Fitting a nanobody to a HicB family antitoxin

A protein surface that mixes charged and nonpolar side chains poses a problem of compensation: covering the nonpolar groups is favorable, but any polar group stripped of water needs a new partner. The surface here, formed by helix, strand and loop, belongs to a bacterial HicB family antitoxin of a type II toxin-antitoxin system.

The target sequence is MADYVYTIALEREEDGGFHAFWLALKGCHAPGDTLEEAIANVREAIALYLERRVEDGEEIPQEALLFQPLRIAV

The starting nanobody is QVQLAETGGGLVQPGGARTLSCAASESSIKFYLMGWYRQAPGKPRELVAEILPGGAEIYGDSLKGRFTISRDNAANTVNLQMNNLAPEDTALYYCNAGRRTGGGREDYWGQGTQVTVSS

The two are predicted to dock like this:
Amino acid sequence: MADYVYTIALEREEDGGFHAFWLALKGCHAPGDTLEEAIANVREAIALYLERRVEDGEEIPQEALLFQPLRIAV
Amino acid sequence: QVQLAETGGGLVQPGGARTLSCAASESSIKFYLMGWYRQAPGKPRELVAEILPGGAEIYGDSLKGRFTISRDNAANTVNLQMNNLAPEDTALYYCNAGRRTGGGREDYWGQGTQVTVSS
């Protein structure tokens, strides 16, 4: 079994919940009442998407992300 | 065992909006992967959006954030909000209910509702 590693973004919503976003594919995201729930839900969606693409012989998303903190003087 | 009926199709001007609705009967959709697919004449059927029982959403690559899927388990419905419609969105839109079984998937399909965006 191949394992894939992808980065997700997590956002706290104004109503107290969380939303998880698959950074390699903007159309794949999931909510949750807790952080752990949002992570589990987006993991399920990523797995479904990858399973279908691999079964169909199509390319899977490539993660090409760089993160750079910036210090801003005010 | 799930019966699906799509409504909300019709003629729309470019830039317009439309909500498609899928009413399910005979079974609850609570534990189903619900989705919308579309097929234009002479083209293969393509995924528009899916929503999983846990609330995760997956959208087709070509939609550019214009479409939103939602499910209402109490009403036994799934909706597709379509915004900023263009002629290339003209297609027969199908509701789908899917469930994973052992080594396969069970799928149930509606008859489809036509969305036509005038050029």

All structures are computed, and each effect comes from comparing modelled interfaces, with nothing measured. Each candidate is made from the template, the best design so far, and compared with it. Numbering is sequential along each chain, with no antibody scheme applied, and every replacement is in the nanobody.

The first candidate changes isoleucine 58 to asparagine in CDR2, with arginine 100 to tryptophan and arginine 105 to serine in CDR3. The starting design has no reliable placement on the target, so these residues have no known partners. The candidate is predicted to bind worse. Its placement is also uncertain, leaving no contacts to explain why.

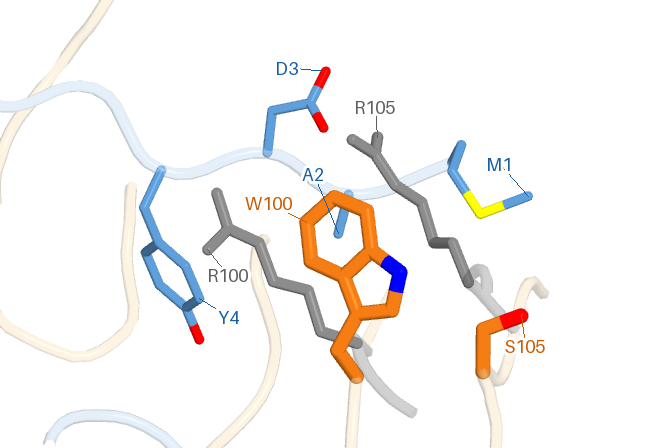
Arginine 100 to tryptophan and arginine 105 to serine near target Met1, Ala2, Asp3 and Tyr4, with the old binder laid onto the new pose (old side chains gray, new ones orange, target residues blue). Only one of the repeated predictions is pictured each time, with dashes for its possible hydrogen bonds; a bond that most other predictions lack is treated as absent in the text.

Changing glycine 55 to leucine adds bulk to CDR2, again at a position without a known partner. The replacement is predicted to be damaging. No dependable pose emerges, so the cause is unclear.

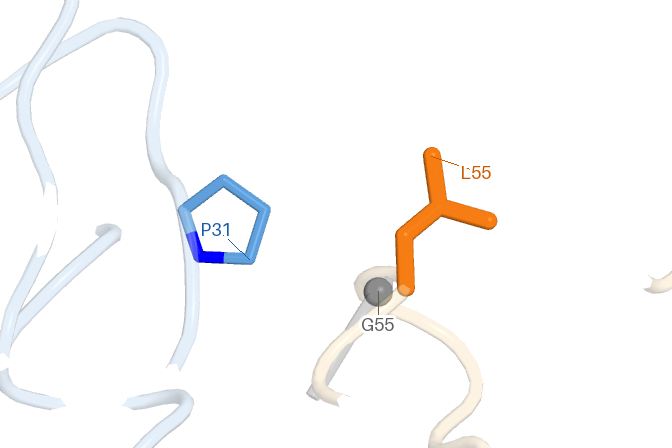
Glycine 55 to leucine, with target Pro31.

The neighboring replacement, glycine 54 to serine, adds a small polar side chain to the same unplaced loop. This candidate is predicted to bind far better and becomes the template. A definite pose appears, with Ser54 against target Asn41. Serine may help through that contact or by restricting the loop's flexibility.

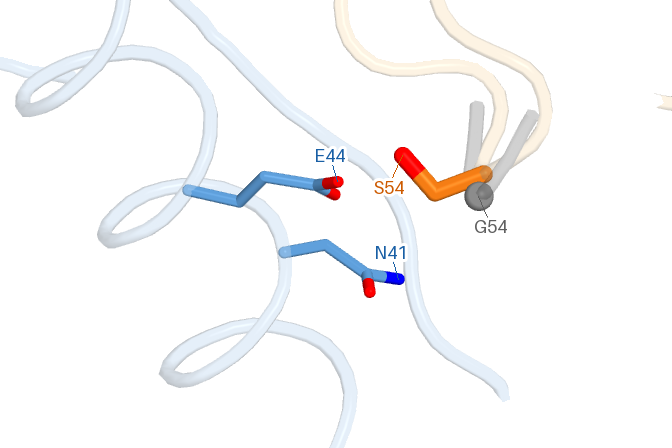
Glycine 54 to serine, with target Asn41 and Glu44.

Next come glutamate 50 to serine, serine 54 to arginine and alanine 56 to lysine, all in CDR2. Glu50 forms a salt bridge with target Arg52, while Ser54 and Ala56 rest against target Asn41 and Ala30, respectively. Predicted binding is much worse, and the pose is no longer dependable. Losing the charge pair or crowding the loop with long side chains could be responsible.

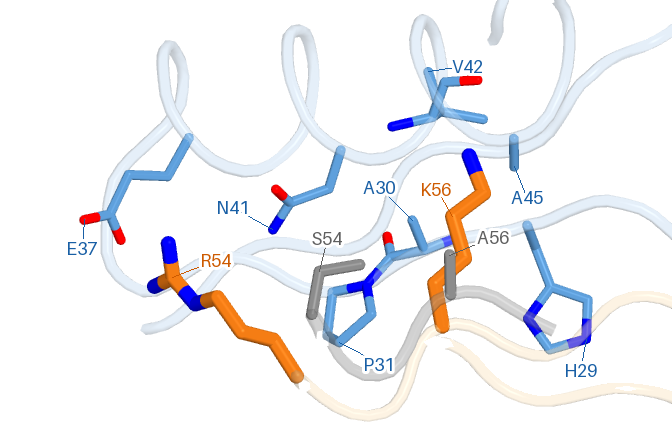
Alanine 56 to lysine and serine 54 to arginine, laid onto the template's pose, with target His29, Ala30, Pro31, Glu37, Asn41, Val42 and Ala45.

Another candidate combines leucine 52 to isoleucine, serine 54 to isoleucine and arginine 105 to leucine. Leu52 lies on the target helix at Glu44, Ala45 and Leu48, Ser54 touches target Asn41, and Arg105 sits near the like charge of target Arg52. The set is predicted to be severely damaging, and no clear placement survives. Isoleucine branches close to the backbone and may fit CDR2 poorly, although the three effects cannot be separated.

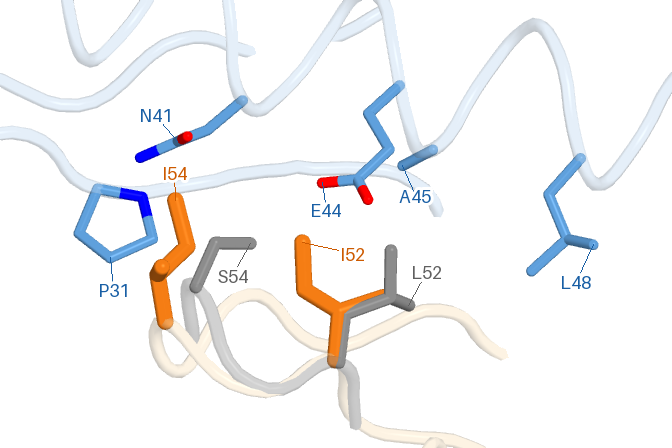
Serine 54 to isoleucine and leucine 52 to isoleucine, laid onto the template's pose, with target Pro31, Asn41, Glu44, Ala45 and Leu48.

Glutamate 57 to histidine alters a CDR2 residue that lies against target His29 and shares a backbone hydrogen bond with it. This single replacement is predicted to bind far worse and leaves the pose uncertain. Histidine offers the same backbone groups, so the side chain evidently matters. Its ring may suit His29 less well than a flexible acid does.

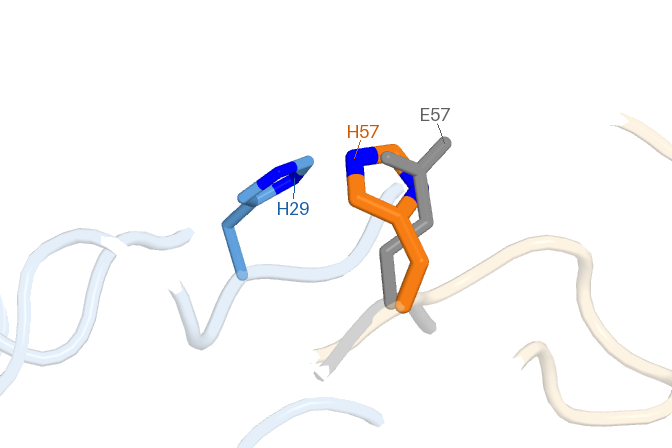
Glutamate 57 to histidine, laid onto the template's pose, with target His29.

Serine 54 to alanine, glutamate 57 to phenylalanine and tyrosine 59 to arginine affect the CDR2 contacts with target Asn41, His29 and Gly27, respectively. Like Glu57, Tyr59 both touches its partner and bonds to it through the backbone. A large loss in predicted binding follows, with no trustworthy pose. A ring at 57 may again be unwelcome, but its share of the loss is unknown.

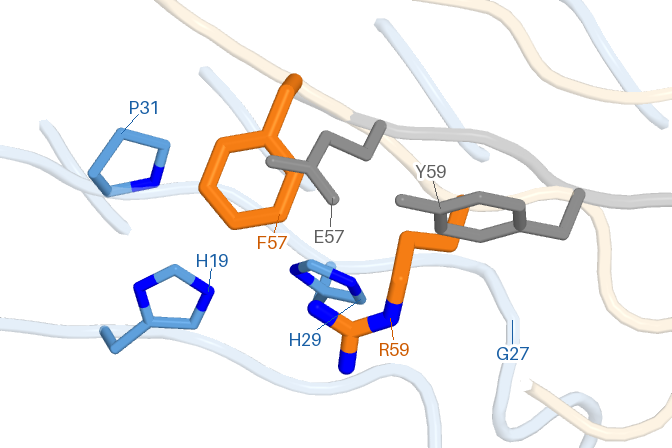
Glutamate 57 to phenylalanine and tyrosine 59 to arginine, laid onto the template's pose, with target His19, Gly27, His29 and Pro31.

The next candidate carries glutamate 50 to leucine, glutamate 57 to serine and arginine 105 to glutamate. Glu50 and Arg105 are both near target Arg52, and Glu57 meets target His29. It is predicted to bind much worse and cannot be placed reliably. Any attraction between the new glutamate and Arg52 apparently fails to offset the other changes.

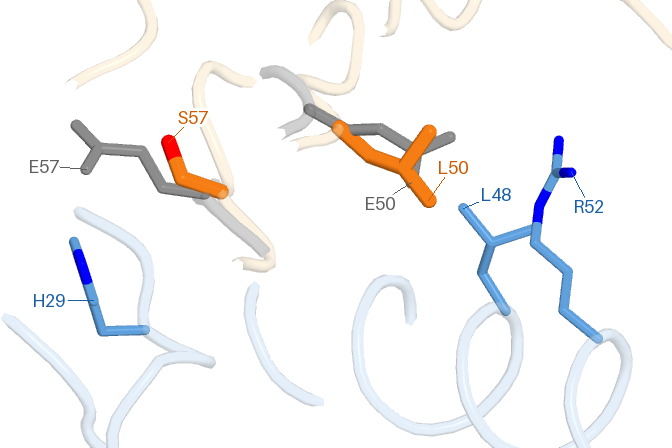
Glutamate 57 to serine and glutamate 50 to leucine, with target His29, Leu48 and Arg52.

Leucine 52 to glycine removes a side chain from the target helix. It accompanies tyrosine 59 to phenylalanine, beside target Gly27, and arginine 105 to lysine, near target Arg52. Together they are predicted to be highly damaging, and the placement becomes doubtful. The latter two are conservative, making lost leucine packing a plausible but unproven cause.

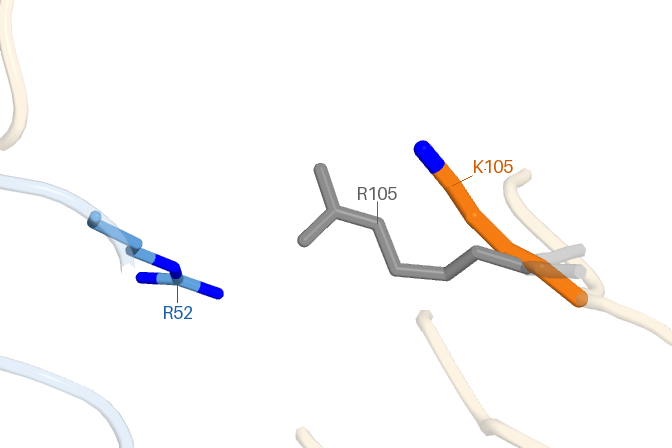
Arginine 105 to lysine, laid onto the template's pose, with target Arg52.

Leucine 52 to glycine is then joined by serine 54 to glycine and arginine 105 to tyrosine, affecting the same helix contacts, the contact with target Asn41 and the charge near target Arg52. Predicted binding is far worse, without a settled pose. The extra glycines may leave CDR2 too loose and with too little surface to offer.

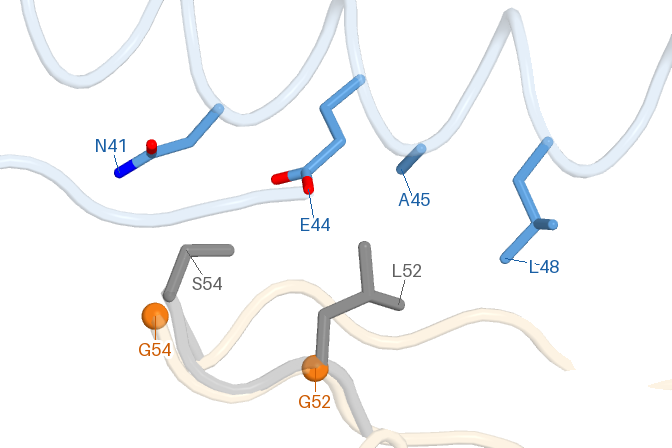
Leucine 52 to glycine and serine 54 to glycine, laid onto the template's pose, with target Asn41, Glu44, Ala45 and Leu48.

Glutamate 57 to serine, on its own, shortens the side chain lying against target His29. The candidate is predicted to bind worse. Ser57 keeps the backbone hydrogen bond but loses the packing, while nanobody Ile58 gains contact with target Tyr49. Considered alongside histidine, this suggests that serine fits but lacks a useful contribution from glutamate's longer, charged side chain.

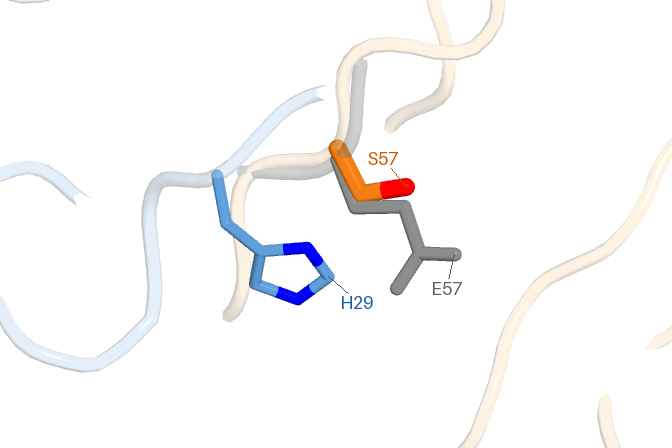
Glutamate 57 to serine, with target His29.

Tyrosine 59 to tryptophan, arginine 100 to tryptophan and arginine 105 to tryptophan introduce large rings. Tyr59 adjoins target Gly27, Arg100 forms a salt bridge with target Glu51, and Arg105 neighbors target Arg52. The combination is predicted to be very damaging, with no credible pose remaining. Tryptophan cannot supply the lost ionic pairing, and its bulk may add to the cost.

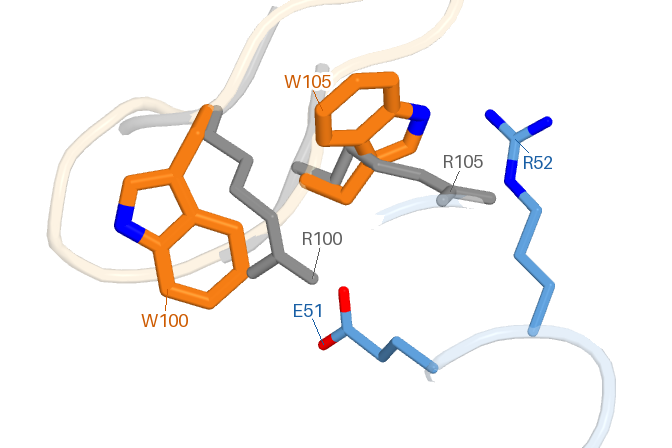
Arginine 100 to tryptophan and arginine 105 to tryptophan, laid onto the template's pose, with target Glu51 and Arg52.

Alanine 56 to proline, tyrosine 59 to valine and arginine 100 to serine change the partners of target Ala30, Gly27 and Glu51, respectively. This candidate is predicted to bind far worse, and its position is unresolved. Proline may distort the backbone approaching the target strand, and serine cannot form the salt bridge.

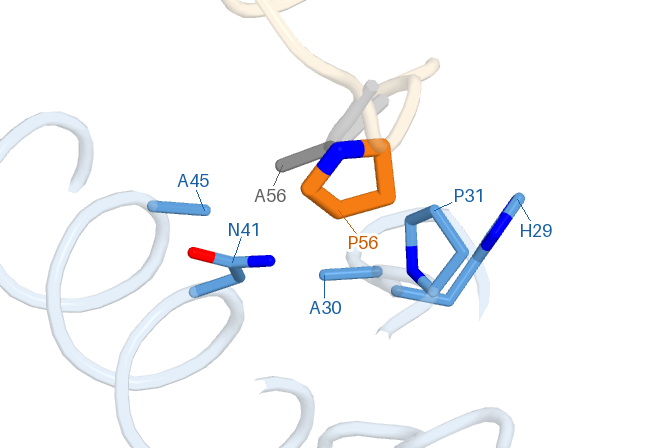
Alanine 56 to proline, laid onto the template's pose, with target His29, Ala30, Pro31, Asn41 and Ala45.

Glutamate 57 to alanine, tyrosine 59 to leucine and arginine 105 to tyrosine alter residues beside target His29, Gly27 and Arg52. The prediction is for much worse binding, with no firm placement. Trimming the side chains at 57 and 59 may deprive their backbone bonds of support, though the change at 105 could also contribute.

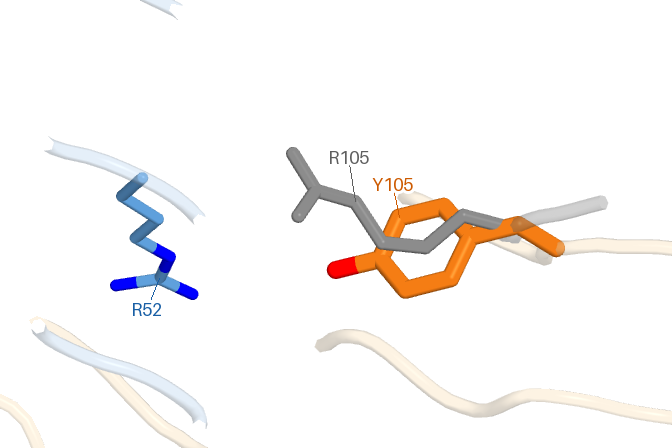
Arginine 105 to tyrosine, laid onto the template's pose, with target Arg52.

A further candidate has leucine 33 to glycine in CDR1, serine 54 to glutamate in CDR2 and glycine 98 to valine in CDR3. Leu33 touches target Leu48, Ser54 touches target Asn41, and Gly98 has no consistent partner. The set is predicted to be strongly advantageous and becomes the template.

Val98 now covers target Leu48, Gly33 makes no lasting contact, and Glu54 stays against Asn41. Elsewhere, nanobody Leu47, Glu50 and Ile58 gain packing on target Tyr49, Leu48 and Cys28, respectively. Glu50 loses its salt bridge to target Arg52, and nanobody Asp61 its hydrogen bond to Tyr49. Removing the leucine may let the valine and its surroundings seat more closely, but no one replacement can be credited.

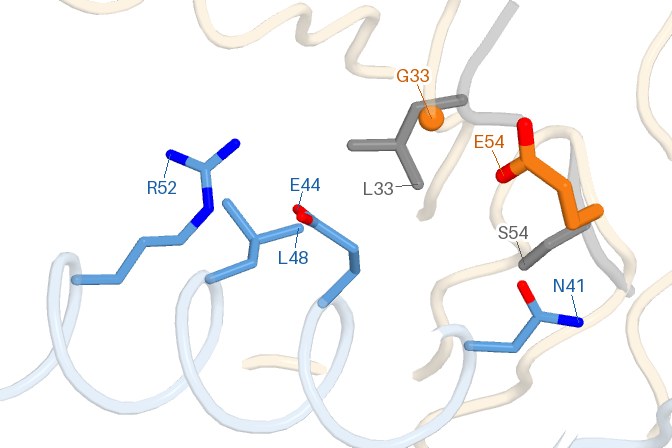
Serine 54 to glutamate and leucine 33 to glycine, with target Asn41, Glu44, Leu48 and Arg52.

On this template, proline 53 to arginine and glutamate 54 to glycine in CDR2 are combined with glycine 104 to arginine in CDR3. Of the old residues, only Glu54 steadily touches the target, at Asn41. The candidate is predicted to bind better and is carried forward.

Gly54 makes a backbone hydrogen bond to Asn41, and Glu50 exchanges its packing on target Leu48 for the restored salt bridge with target Arg52. Neither new arginine holds a contact, so any benefit from them is probably indirect, perhaps through loop shape or attraction to an acidic target. Serine improved on glycine at 54 earlier, which suggests that the preference there depends on the surrounding sequence.

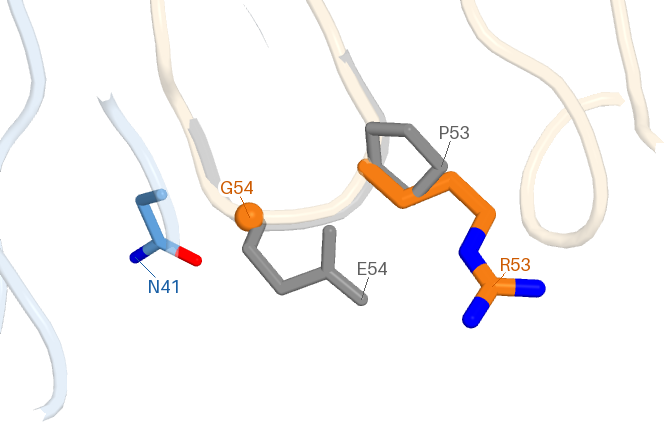
Glutamate 54 to glycine and proline 53 to arginine, with target Asn41.

This is the best design overall, predicted to bind far better than the start and modelled with a confident interface. It retains Gly33, Arg53, Val98 and Arg104, while position 54 has returned to glycine.

Its sequence is QVQLAETGGGLVQPGGARTLSCAASESSIKFYGMGWYRQAPGKPRELVAEILRGGAEIYGDSLKGRFTISRDNAANTVNLQMNNLAPEDTALYYCNAVRRTGGRREDYWGQGTQVTVSS

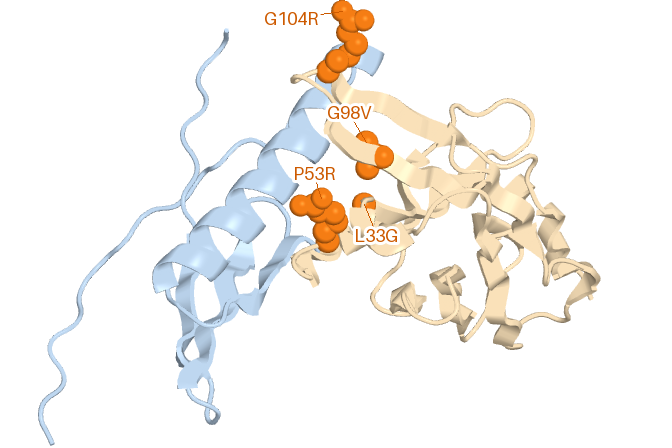
The final complex, with the target pale blue, the binder pale orange and side chains that differ from the start as orange spheres.

The predictions favor a CDR2 that runs along the target strand, with small Ala56 against target Ala30 and backbone bonds from Glu57 and Tyr59 to target His29 and Gly27. Position 57 prefers glutamate to either serine or histidine. Position 54 meets target Asn41 through a side chain or the backbone, depending on context. Nonpolar side chains suit the helix: nanobody Leu52 covers target Glu44 and Ala45, Val98 covers Leu48, and Leu47 and Ile58 meet Tyr49.

Around this packing, the models favor complementary polar groups. Target Arg52 takes salt bridges from nanobody Glu50 and Asp107 and hydrogen bonds from Tyr37 and Asn96. Target Glu51 pairs with nanobody Arg100 and Arg105, and the latter also reaches target Glu55 despite lying near Arg52. The predictions discourage rings at 57 and, less certainly because these changes came in groups, removing Leu52, replacing Tyr59, putting lysine or proline at 56, or giving up the arginines at 100 and 105.